# Designing a minibinder against a bacterial potassium channel

The target is a voltage-gated potassium channel from Bacillaceae, possibly a single domain of it.

Target sequence: MNYTNQDHIIIIGWNKKSESAINELLKSNQKVEVVLIDTLERSPVDVSNERVHYIQGSPTEKETLYKANINKAKSVIVFSDDTIPDSSLRDAKTLNVAIVV

Starting binder sequence: DDDDDRFSRFIKELLEILKEILDSGDKKHPITIIIVFDKSNKSNEEVRKIAEKVAKDPNIFVIVVL

The two are predicted to dock like this:
């Protein structure tokens, strides 16, 4: 599935931080569209929402980024999260950071 | 640590791909790139090294989550 609109926000990585960021973006801007990139086989976001789109693929492959129409995007936000958060002591503290769009 | 190495390598690889795409494009549309770290699993030095690599491009910003 290719995303063909422009001035959208590309989110790389699905985790609790990016989930919160997507929700806040949609609330703060009623016109913004969000394209999530992750390797999950099924979309973790509700694709019935016309403003949220999912591209499955590796963000380090050019084809994935082109499917998200990165050349026309307004911003790319990369959320760093390990795929294996197996230590509760290591997952303890995170501080939300304002997302500049 | 191994987590720091994987994160640093992922960001480096991603930034190389993004730079290649943006350099090969014919648009003059500036794209803001924001990289959000979870510092709880990253060393201060590793975060600083990544920030230095991206600071060369005025369209790339780094946000550190503490």
């Amino acid at each position: 599935m290719n995303y063909t609109n422009q001035d959208h926000i590309i989110i790389i990585g699905w985790n609790k931080k990016s989930e919160s960021a997507i929700n806040e973006l949609l609330k703060s801007n009623q016109k913004v569209e969000v394209v999530l990139i992750d390797t999950l086989e099924r979309s973790p976001v509700d694709v019935s929402n016309e403003r949220v789109h999912y591209i499955q693929g590796s963000p380090t492959e050019k084809e994935t980024l082109y499917k998200a129409n990165i050349n026309k995007a307004k911003s790319v936000i990369v959320f760093s999260d390990d795929t294996i958060p197996d230590s509760s002591l290591r997952d303890a503290k995170t501080l939300n950071v304002a997302i500049v769009v | 640590d191994d987590d720091d190495d994987r994160f640093s390598r992922f960001i480096k690889e991603l930034l190389e791909i993004l730079k290649e795409i943006l350099d090969s494009g014919d648009k003059k549309h500036p794209i803001t790139i924001i990289i959000v770290f979870d510092k709880s699993n990253k060393s201060n030095e590793e975060v600083r090294k990544i920030a230095e690599k991206v600071a060369k491009d005025p369209n790339i910003f780094v946000i550190v989550v503490l």

Every structure and outcome here comes from prediction, and none from a binding experiment.

## The binder's loops and strands

Round 1 puts serine in place of the binder's Lys27, which grazes target Lys72, and glutamate in place of Ser40, which has no lasting contact. Predicted binding is about the same, so the starting design remains the reference. In a different pose, Ser27 brushes target Lys74 and Glu40 stays free, suggesting that neither original loop residue contributes much.

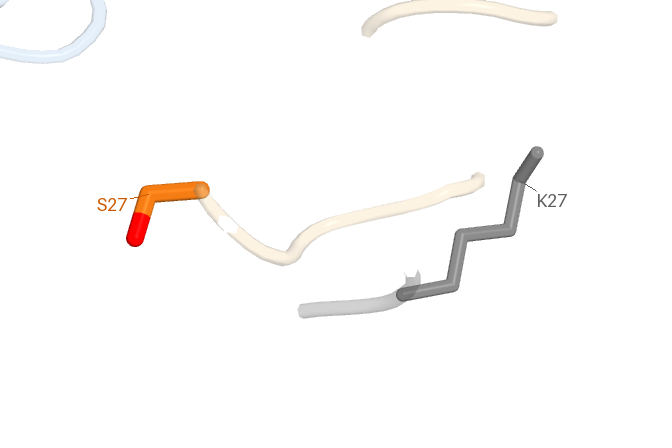
Serine in place of Lys27, with the old binder overlaid on the new pose, the old side chain gray, the new one orange, and no target residue (blue in the close-ups) near enough to draw. Dashes in these pictures mark polar contacts in a single prediction; the text goes by what most predictions agree on, which may be fewer bonds.

Round 2 tries proline in place of Ile33, a residue of the binder's first strand that lightly touches target Val76. The variant is predicted to bind worse, and no reliable pose emerges. Proline lacks an amide hydrogen and restricts the backbone, so it probably distorts the strand where its neighbors Thr32 and Ile34 hydrogen-bond to the target.

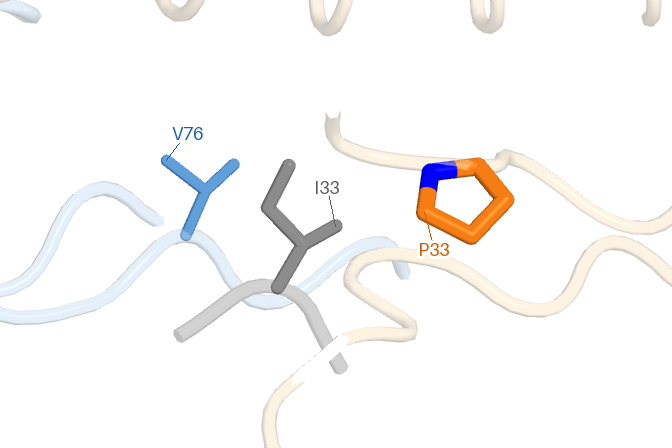
Proline in place of Ile33, overlaid on the earlier pose near target Val76.

Round 3 combines glutamine in place of Ile21, asparagine in place of Lys27 and phenylalanine in place of Ile34. From the binder's first helix, Ile21 rests against target Lys62, Leu65, Tyr66 and Ile70. Lys27 grazes target Lys72, while Ile34 pairs with the backbone of target Val76 and Val78 and lies against Ile77. The modelled interface deteriorates, leaving the binder's placement uncertain. A polar group at 21 or a bulky ring at 34 could be responsible, but their effects cannot be separated.

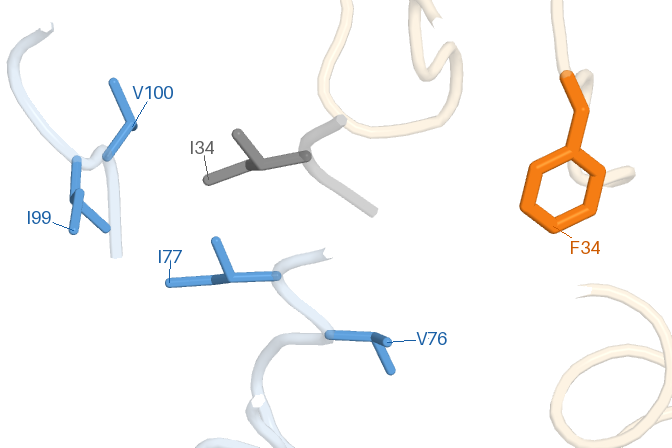
Phenylalanine in place of Ile34, overlaid on the earlier pose with target Val76, Ile77, Ile99 and Val100.

Round 4 uses arginine in place of Glu20, the helix residue forming a salt bridge with target Lys62, and alanine in place of Val65, which skims target Lys17 and Thr94 from the second strand. The pair is predicted to destabilize the complex, and the pose is unresolved. Setting a positive charge beside a lysine is a plausible cause, though the smaller residue at 65 may also matter.

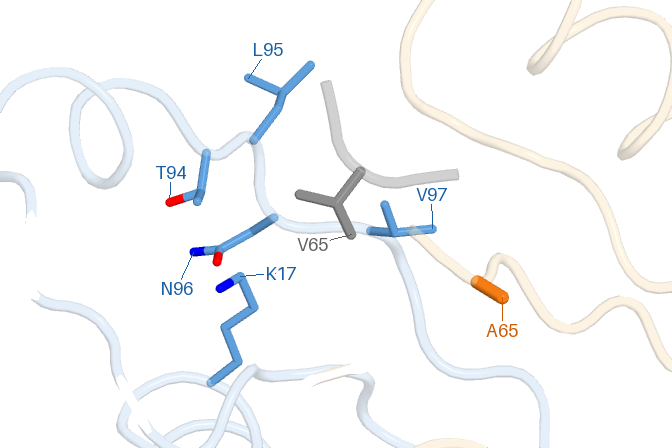
Alanine in place of Val65, overlaid on the earlier pose near target Lys17, Thr94 and Leu95.

Round 5 places isoleucine in place of Leu66, the binder's terminal residue, which leans on target Leu95. This is expected to be a weaker binder, with no dependable pose. Isoleucine branches closer to the backbone and may fit less well, but the contacts offer no firm explanation.

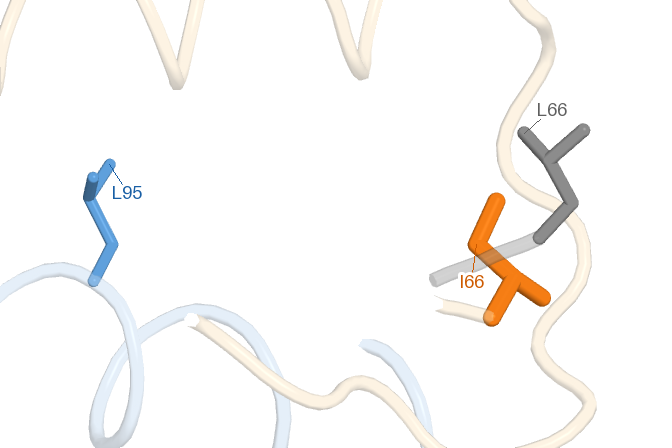
Isoleucine in place of Leu66, with target Leu95.

## The helix face and the adjoining strand

Round 6 introduces alanine in place of Ile17, which sits on the binder's first helix against target Thr60. The modelled interface improves, and this design becomes the reference. Ala17 only grazes target Thr60, Lys62 and Leu65, but binder Leu14 now reaches target Leu65, and binder Val36 reaches target Leu95. Removing bulk seems to let other hydrophobic side chains settle onto the target.

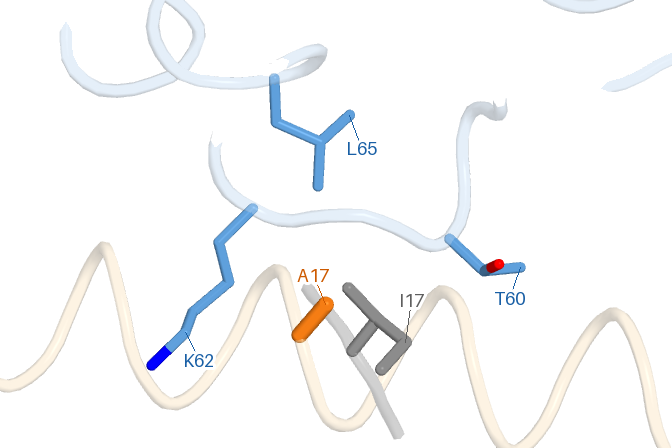
Alanine in place of Ile17, with target Thr60, Lys62 and Leu65.

Round 7 tests leucine in place of that lightly touching Ala17, together with aspartate in place of Val36, a strand residue that hydrogen-bonds to target Val78 and contacts Phe79 and Leu95. The variant is predicted to bind far worse and cannot be placed with confidence. Renewed bulk at 17 may crowd the helix, and a charge at 36 would be costly to bury among hydrophobic groups.

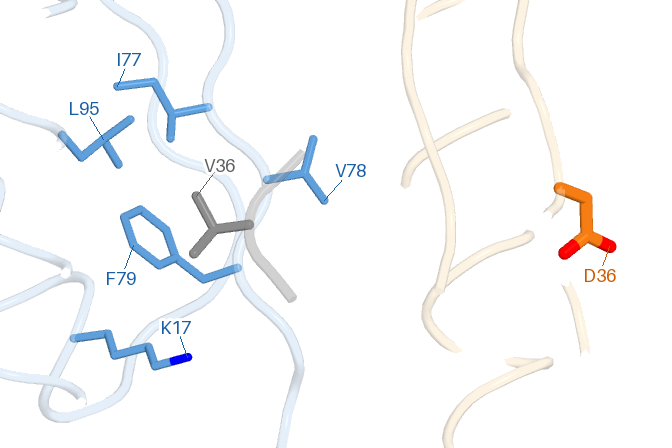
Aspartate in place of Val36, overlaid on the earlier pose with target Val78, Phe79 and Leu95.

Round 8 pairs lysine in place of Ile11, a helix residue touching target Val78, with isoleucine in place of Lys39, a loop residue without a stable partner. The modelled interface deteriorates sharply, and no clear pose remains. Putting a charge against a valine is the likelier problem, although neither mutation is tested alone.

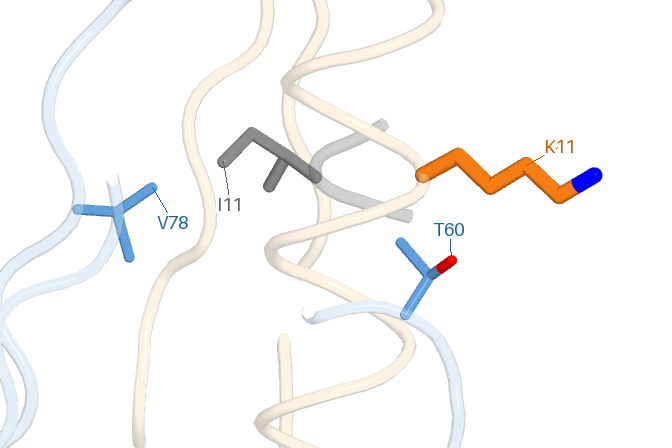
Lysine in place of Ile11, overlaid on the earlier pose near target Thr60 and Val78.

Round 9 has glutamate in place of Asp38, a binder loop residue that forms a salt bridge with target Lys17 and lies near the like-charged Asp82. It is predicted to bind worse. Glu38 keeps the bridge and rests on target Lys17 and Ser80, and both it and binder Val36 gain backbone hydrogen bonds to Ser80. However, the pose shifts and Val36 leaves target Leu95. The longer acid may win local contacts at the expense of the overall fit.

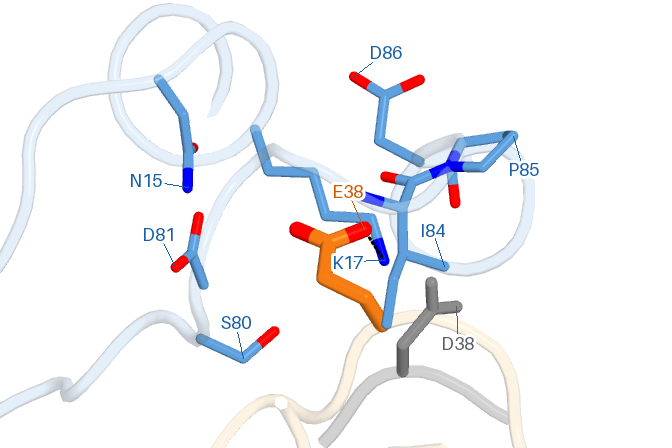
Glutamate in place of Asp38, with nearby target residues including Lys17, Ser80 and Asp81.

Round 10 sets histidine in place of Leu14, which projects from the binder's helix onto target Ile12, Leu65 and Val78. A much weaker binder is expected, and the model finds no convincing pose. A polar ring is probably a poor substitute for leucine in this hydrophobic patch.

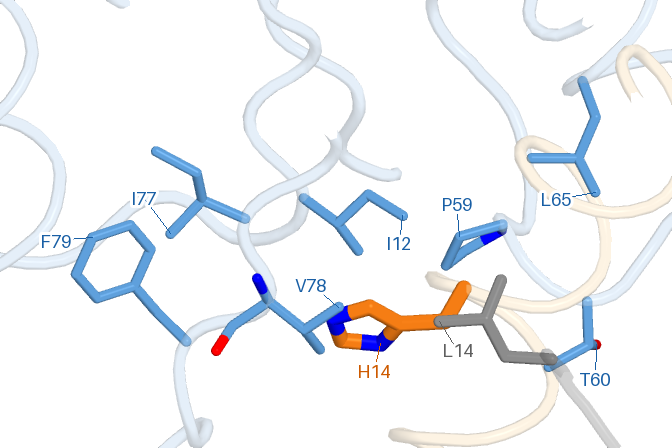
Histidine in place of Leu14, overlaid on the earlier pose with target Ile12, Leu65 and Val78.

Round 11 brings tyrosine in place of Ile21, which meets target Lys62, Leu65, Tyr66 and Ile70, and isoleucine in place of Val36, which meets target Val78, Phe79 and Leu95. Together they are predicted to destabilize the complex severely, with no trustworthy pose. Both add volume, but the much larger tyrosine seems more likely to clash.

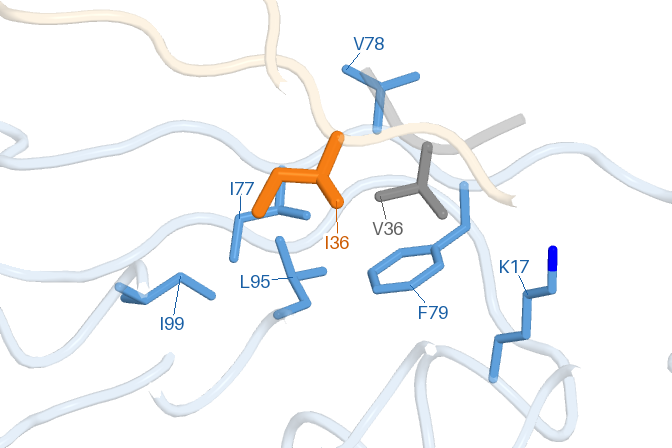
Isoleucine in place of Val36, overlaid on the earlier pose with target Ile77, Phe79 and Leu95.

Round 12 puts proline in place of Leu22, a helix residue lying against target Asn71. The design is predicted to bind far worse, and its position is uncertain. Proline interrupts helical hydrogen bonding, so it probably disturbs the segment that presents binder Glu20 and Ile21.

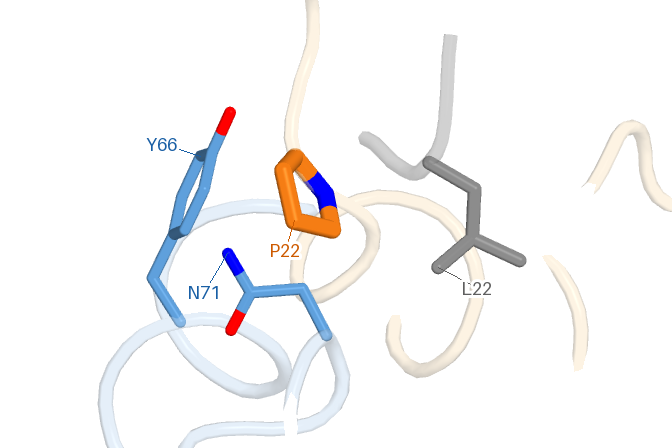
Proline in place of Leu22, overlaid on the earlier pose near target Tyr66 and Asn71.

Round 13 tries valine in place of Ile21, the binder's contact with target Lys62, Leu65, Tyr66 and Ile70. The mutation is predicted to stabilize the complex and joins Ala17 in the reference. Val21 keeps the same partners. Binder Ala17 now sits against target Thr60 and binder Ile34 against target Ile99, although Leu14 loses target Leu65. A slightly smaller hydrophobic group apparently lets the helix seat more comfortably.

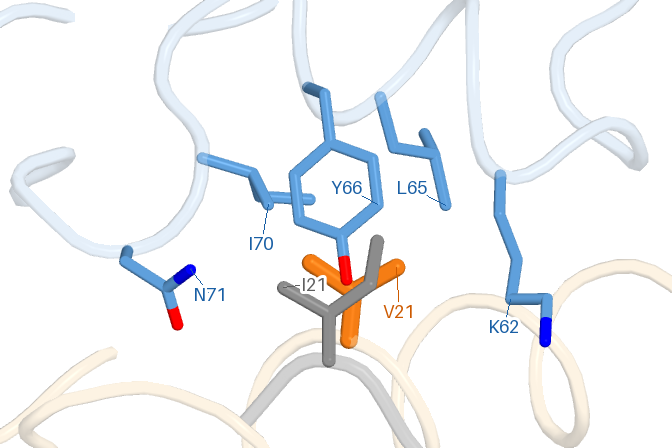
Valine in place of Ile21, with target Lys62, Leu65, Tyr66 and Ile70.

## Around the target's Lys62 to Phe79 segment

Round 14 uses arginine in place of Lys27, which has no persistent target contact in the reference. Predicted binding hardly changes, and the mutation is set aside. Arg27 and binder Val21 form hydrogen bonds involving target Asn71, and binder Asp38 touches target Ile84, while binder His29 loses target Lys72. The gains may be too small to outweigh the loss.

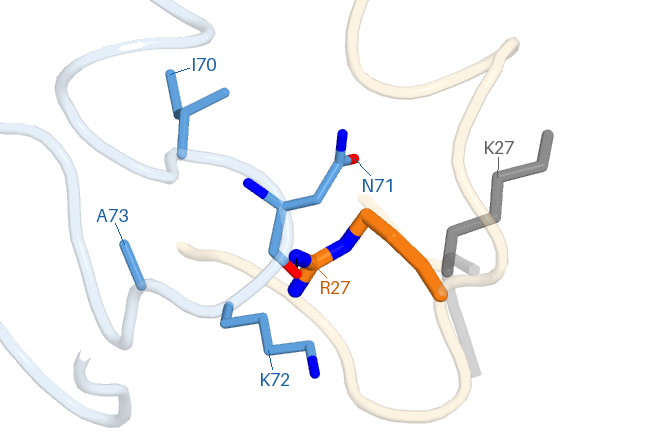
Arginine in place of Lys27, near target Ile70, Asn71, Lys72 and Ala73.

Round 15 combines alanine in place of Val21, still against target Lys62, Leu65, Tyr66 and Ile70, with leucine in place of the binder's Val65, now without a regular partner. The modelled interface is about as good as before, so the reference stands. Ala21 keeps target Leu65 and Tyr66 and adds a backbone hydrogen bond to Asn71, while binder Leu18 and Leu22 reach target Leu65 and Ile70, respectively. The new leucine touches target Leu95. These contacts may offset what the smaller alanine gives up.

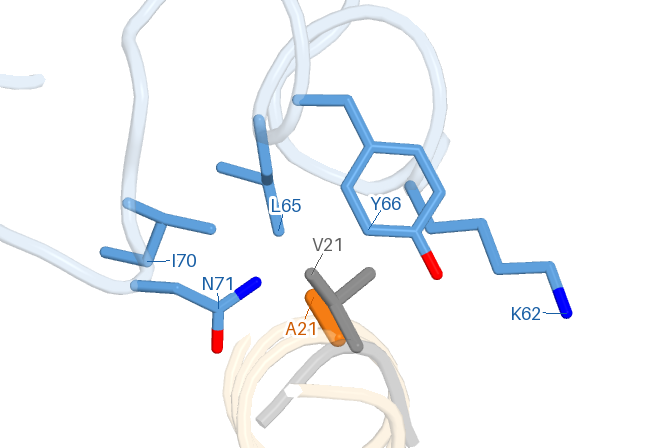
Alanine in place of Val21, with target Lys62, Leu65, Tyr66, Ile70 and Asn71.

Round 16 has aspartate in place of Glu20, valine in place of Phe37 and phenylalanine in place of Val54. Glu20 forms the bridge to target Lys62, Phe37 brushes target Ser80 from the first strand, and Val54, in the second helix, has no sustained contact. The variant is expected to be a stronger binder, and all three mutations enter the reference. Asp20 keeps the bridge, Val37 grazes target Lys17 and Ser80, Phe54 gains no partner, and binder Ile34 loses target Ile99. These contacts neither explain the gain nor single out a mutation.

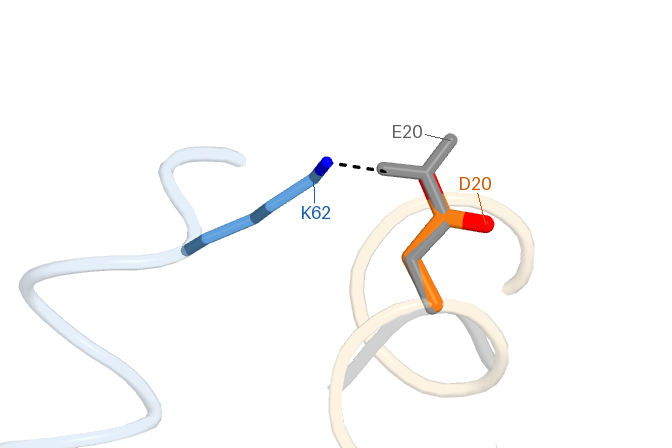
Aspartate in place of Glu20, with target Lys62.

Round 17 tests only isoleucine in place of Val36, which pairs with the backbone of target Val78 and Ser80 and touches Phe79 and Leu95. Predicted binding is essentially unchanged, and valine stays. Ile36 preserves the pairing and the Phe79 contact, trading Leu95 for Ile77. This tolerance points toward Tyr21 as the problem in round 11, although the surrounding sequence has since changed.

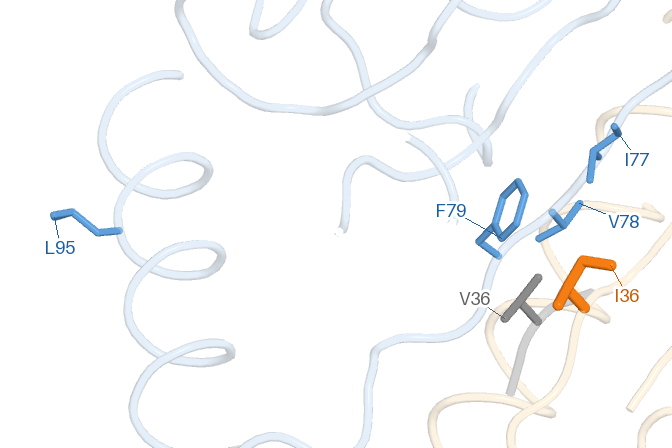
Isoleucine in place of Val36, with target Ile77, Val78, Phe79 and Leu95.

Round 18 introduces glutamate in place of Ser24, a helix residue hydrogen-bonded to target Tyr66. The complex is predicted to be about equally stable, and serine is retained. Glu24 keeps that bond and forms a salt bridge with target Lys62, but binder Asp20 loses its own. The lysine appears simply to exchange one acidic partner for another.

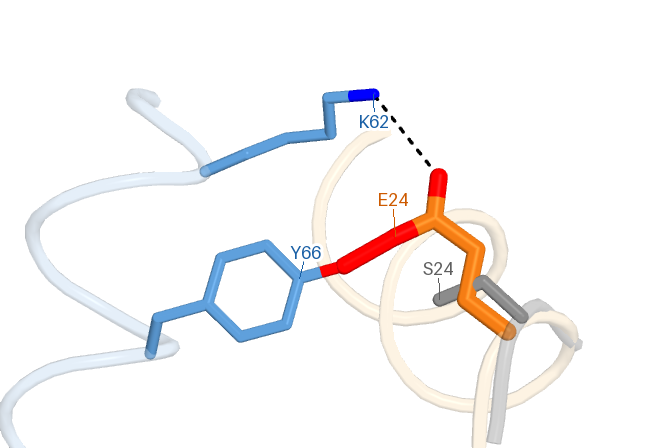
Glutamate in place of Ser24, with target Lys62 and Tyr66.

Round 19 pairs arginine in place of Lys27, which lacks a lasting contact, with leucine in place of Ile31, a first-strand residue resting on target Ala73. The design is predicted to bind better and becomes the reference. Arg27 lies against target Asn71 and hydrogen-bonds to the backbone of Asn71 and Ala73, while Leu31 spreads across target Ile70, Ala73, Ser75 and Val76. Binder Leu18 and Ile33 also gain hydrophobic contacts, though hydrogen bonds from Ser24 to target Tyr66 and from Thr32 to target Lys74 disappear. Since Arg27 alone made little difference earlier, the gain probably reflects Leu31 or the combination.

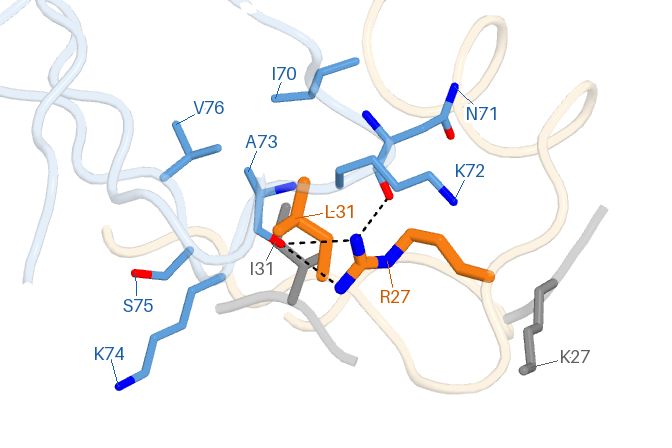
Leucine in place of Ile31 and arginine in place of Lys27, with target Ile70, Asn71, Ala73, Ser75 and Val76.

## The whole interface

The best design, from round 19, carries Ala17, Asp20, Val21, Arg27, Leu31, Val37 and Phe54. It has a confidently modelled interface and is predicted to bind far better than the starting design.

Final binder sequence: DDDDDRFSRFIKELLEALKDVLDSGDRKHPLTIIIVVDKSNKSNEEVRKIAEKFAKDPNIFVIVVL

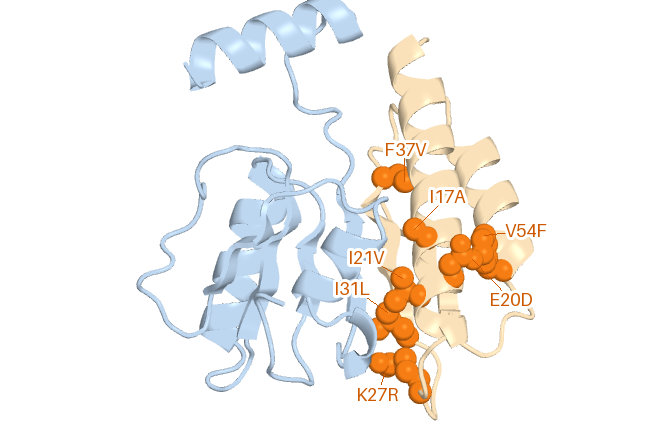
The final complex, with the target pale blue, the binder pale orange and side chains that differ from the start as orange spheres.

The predictions favor a binder that pairs a strand with the target and lays a helix alongside it. Binder positions 32, 34 and 36 supply backbone hydrogen bonds to target Val76, Val78 and Ser80. The strand suits aliphatic side chains: leucine at 31, isoleucine at 33 and 34, and valine or isoleucine at 36.

On the helix, Phe10, Leu14 and Leu18 cover a largely hydrophobic surface formed by target Ile12, Pro59, Leu65, Ile70 and Val78. Compact side chains are favored further along, with alanine at 17 and valine at 21. At the edges, the preferred design keeps an acid at 20 for target Lys62 and aspartate at 38 for target Lys17, and uses arginine at 27 alongside Leu31.

The predictions argue against proline in the contacting helix or strand, histidine at 14, glutamate at 38 and isoleucine at 66. With less certainty, because they appear only in combinations, they also discourage charges at 11 and 36, a positive charge at 20, and large or polar residues at 21.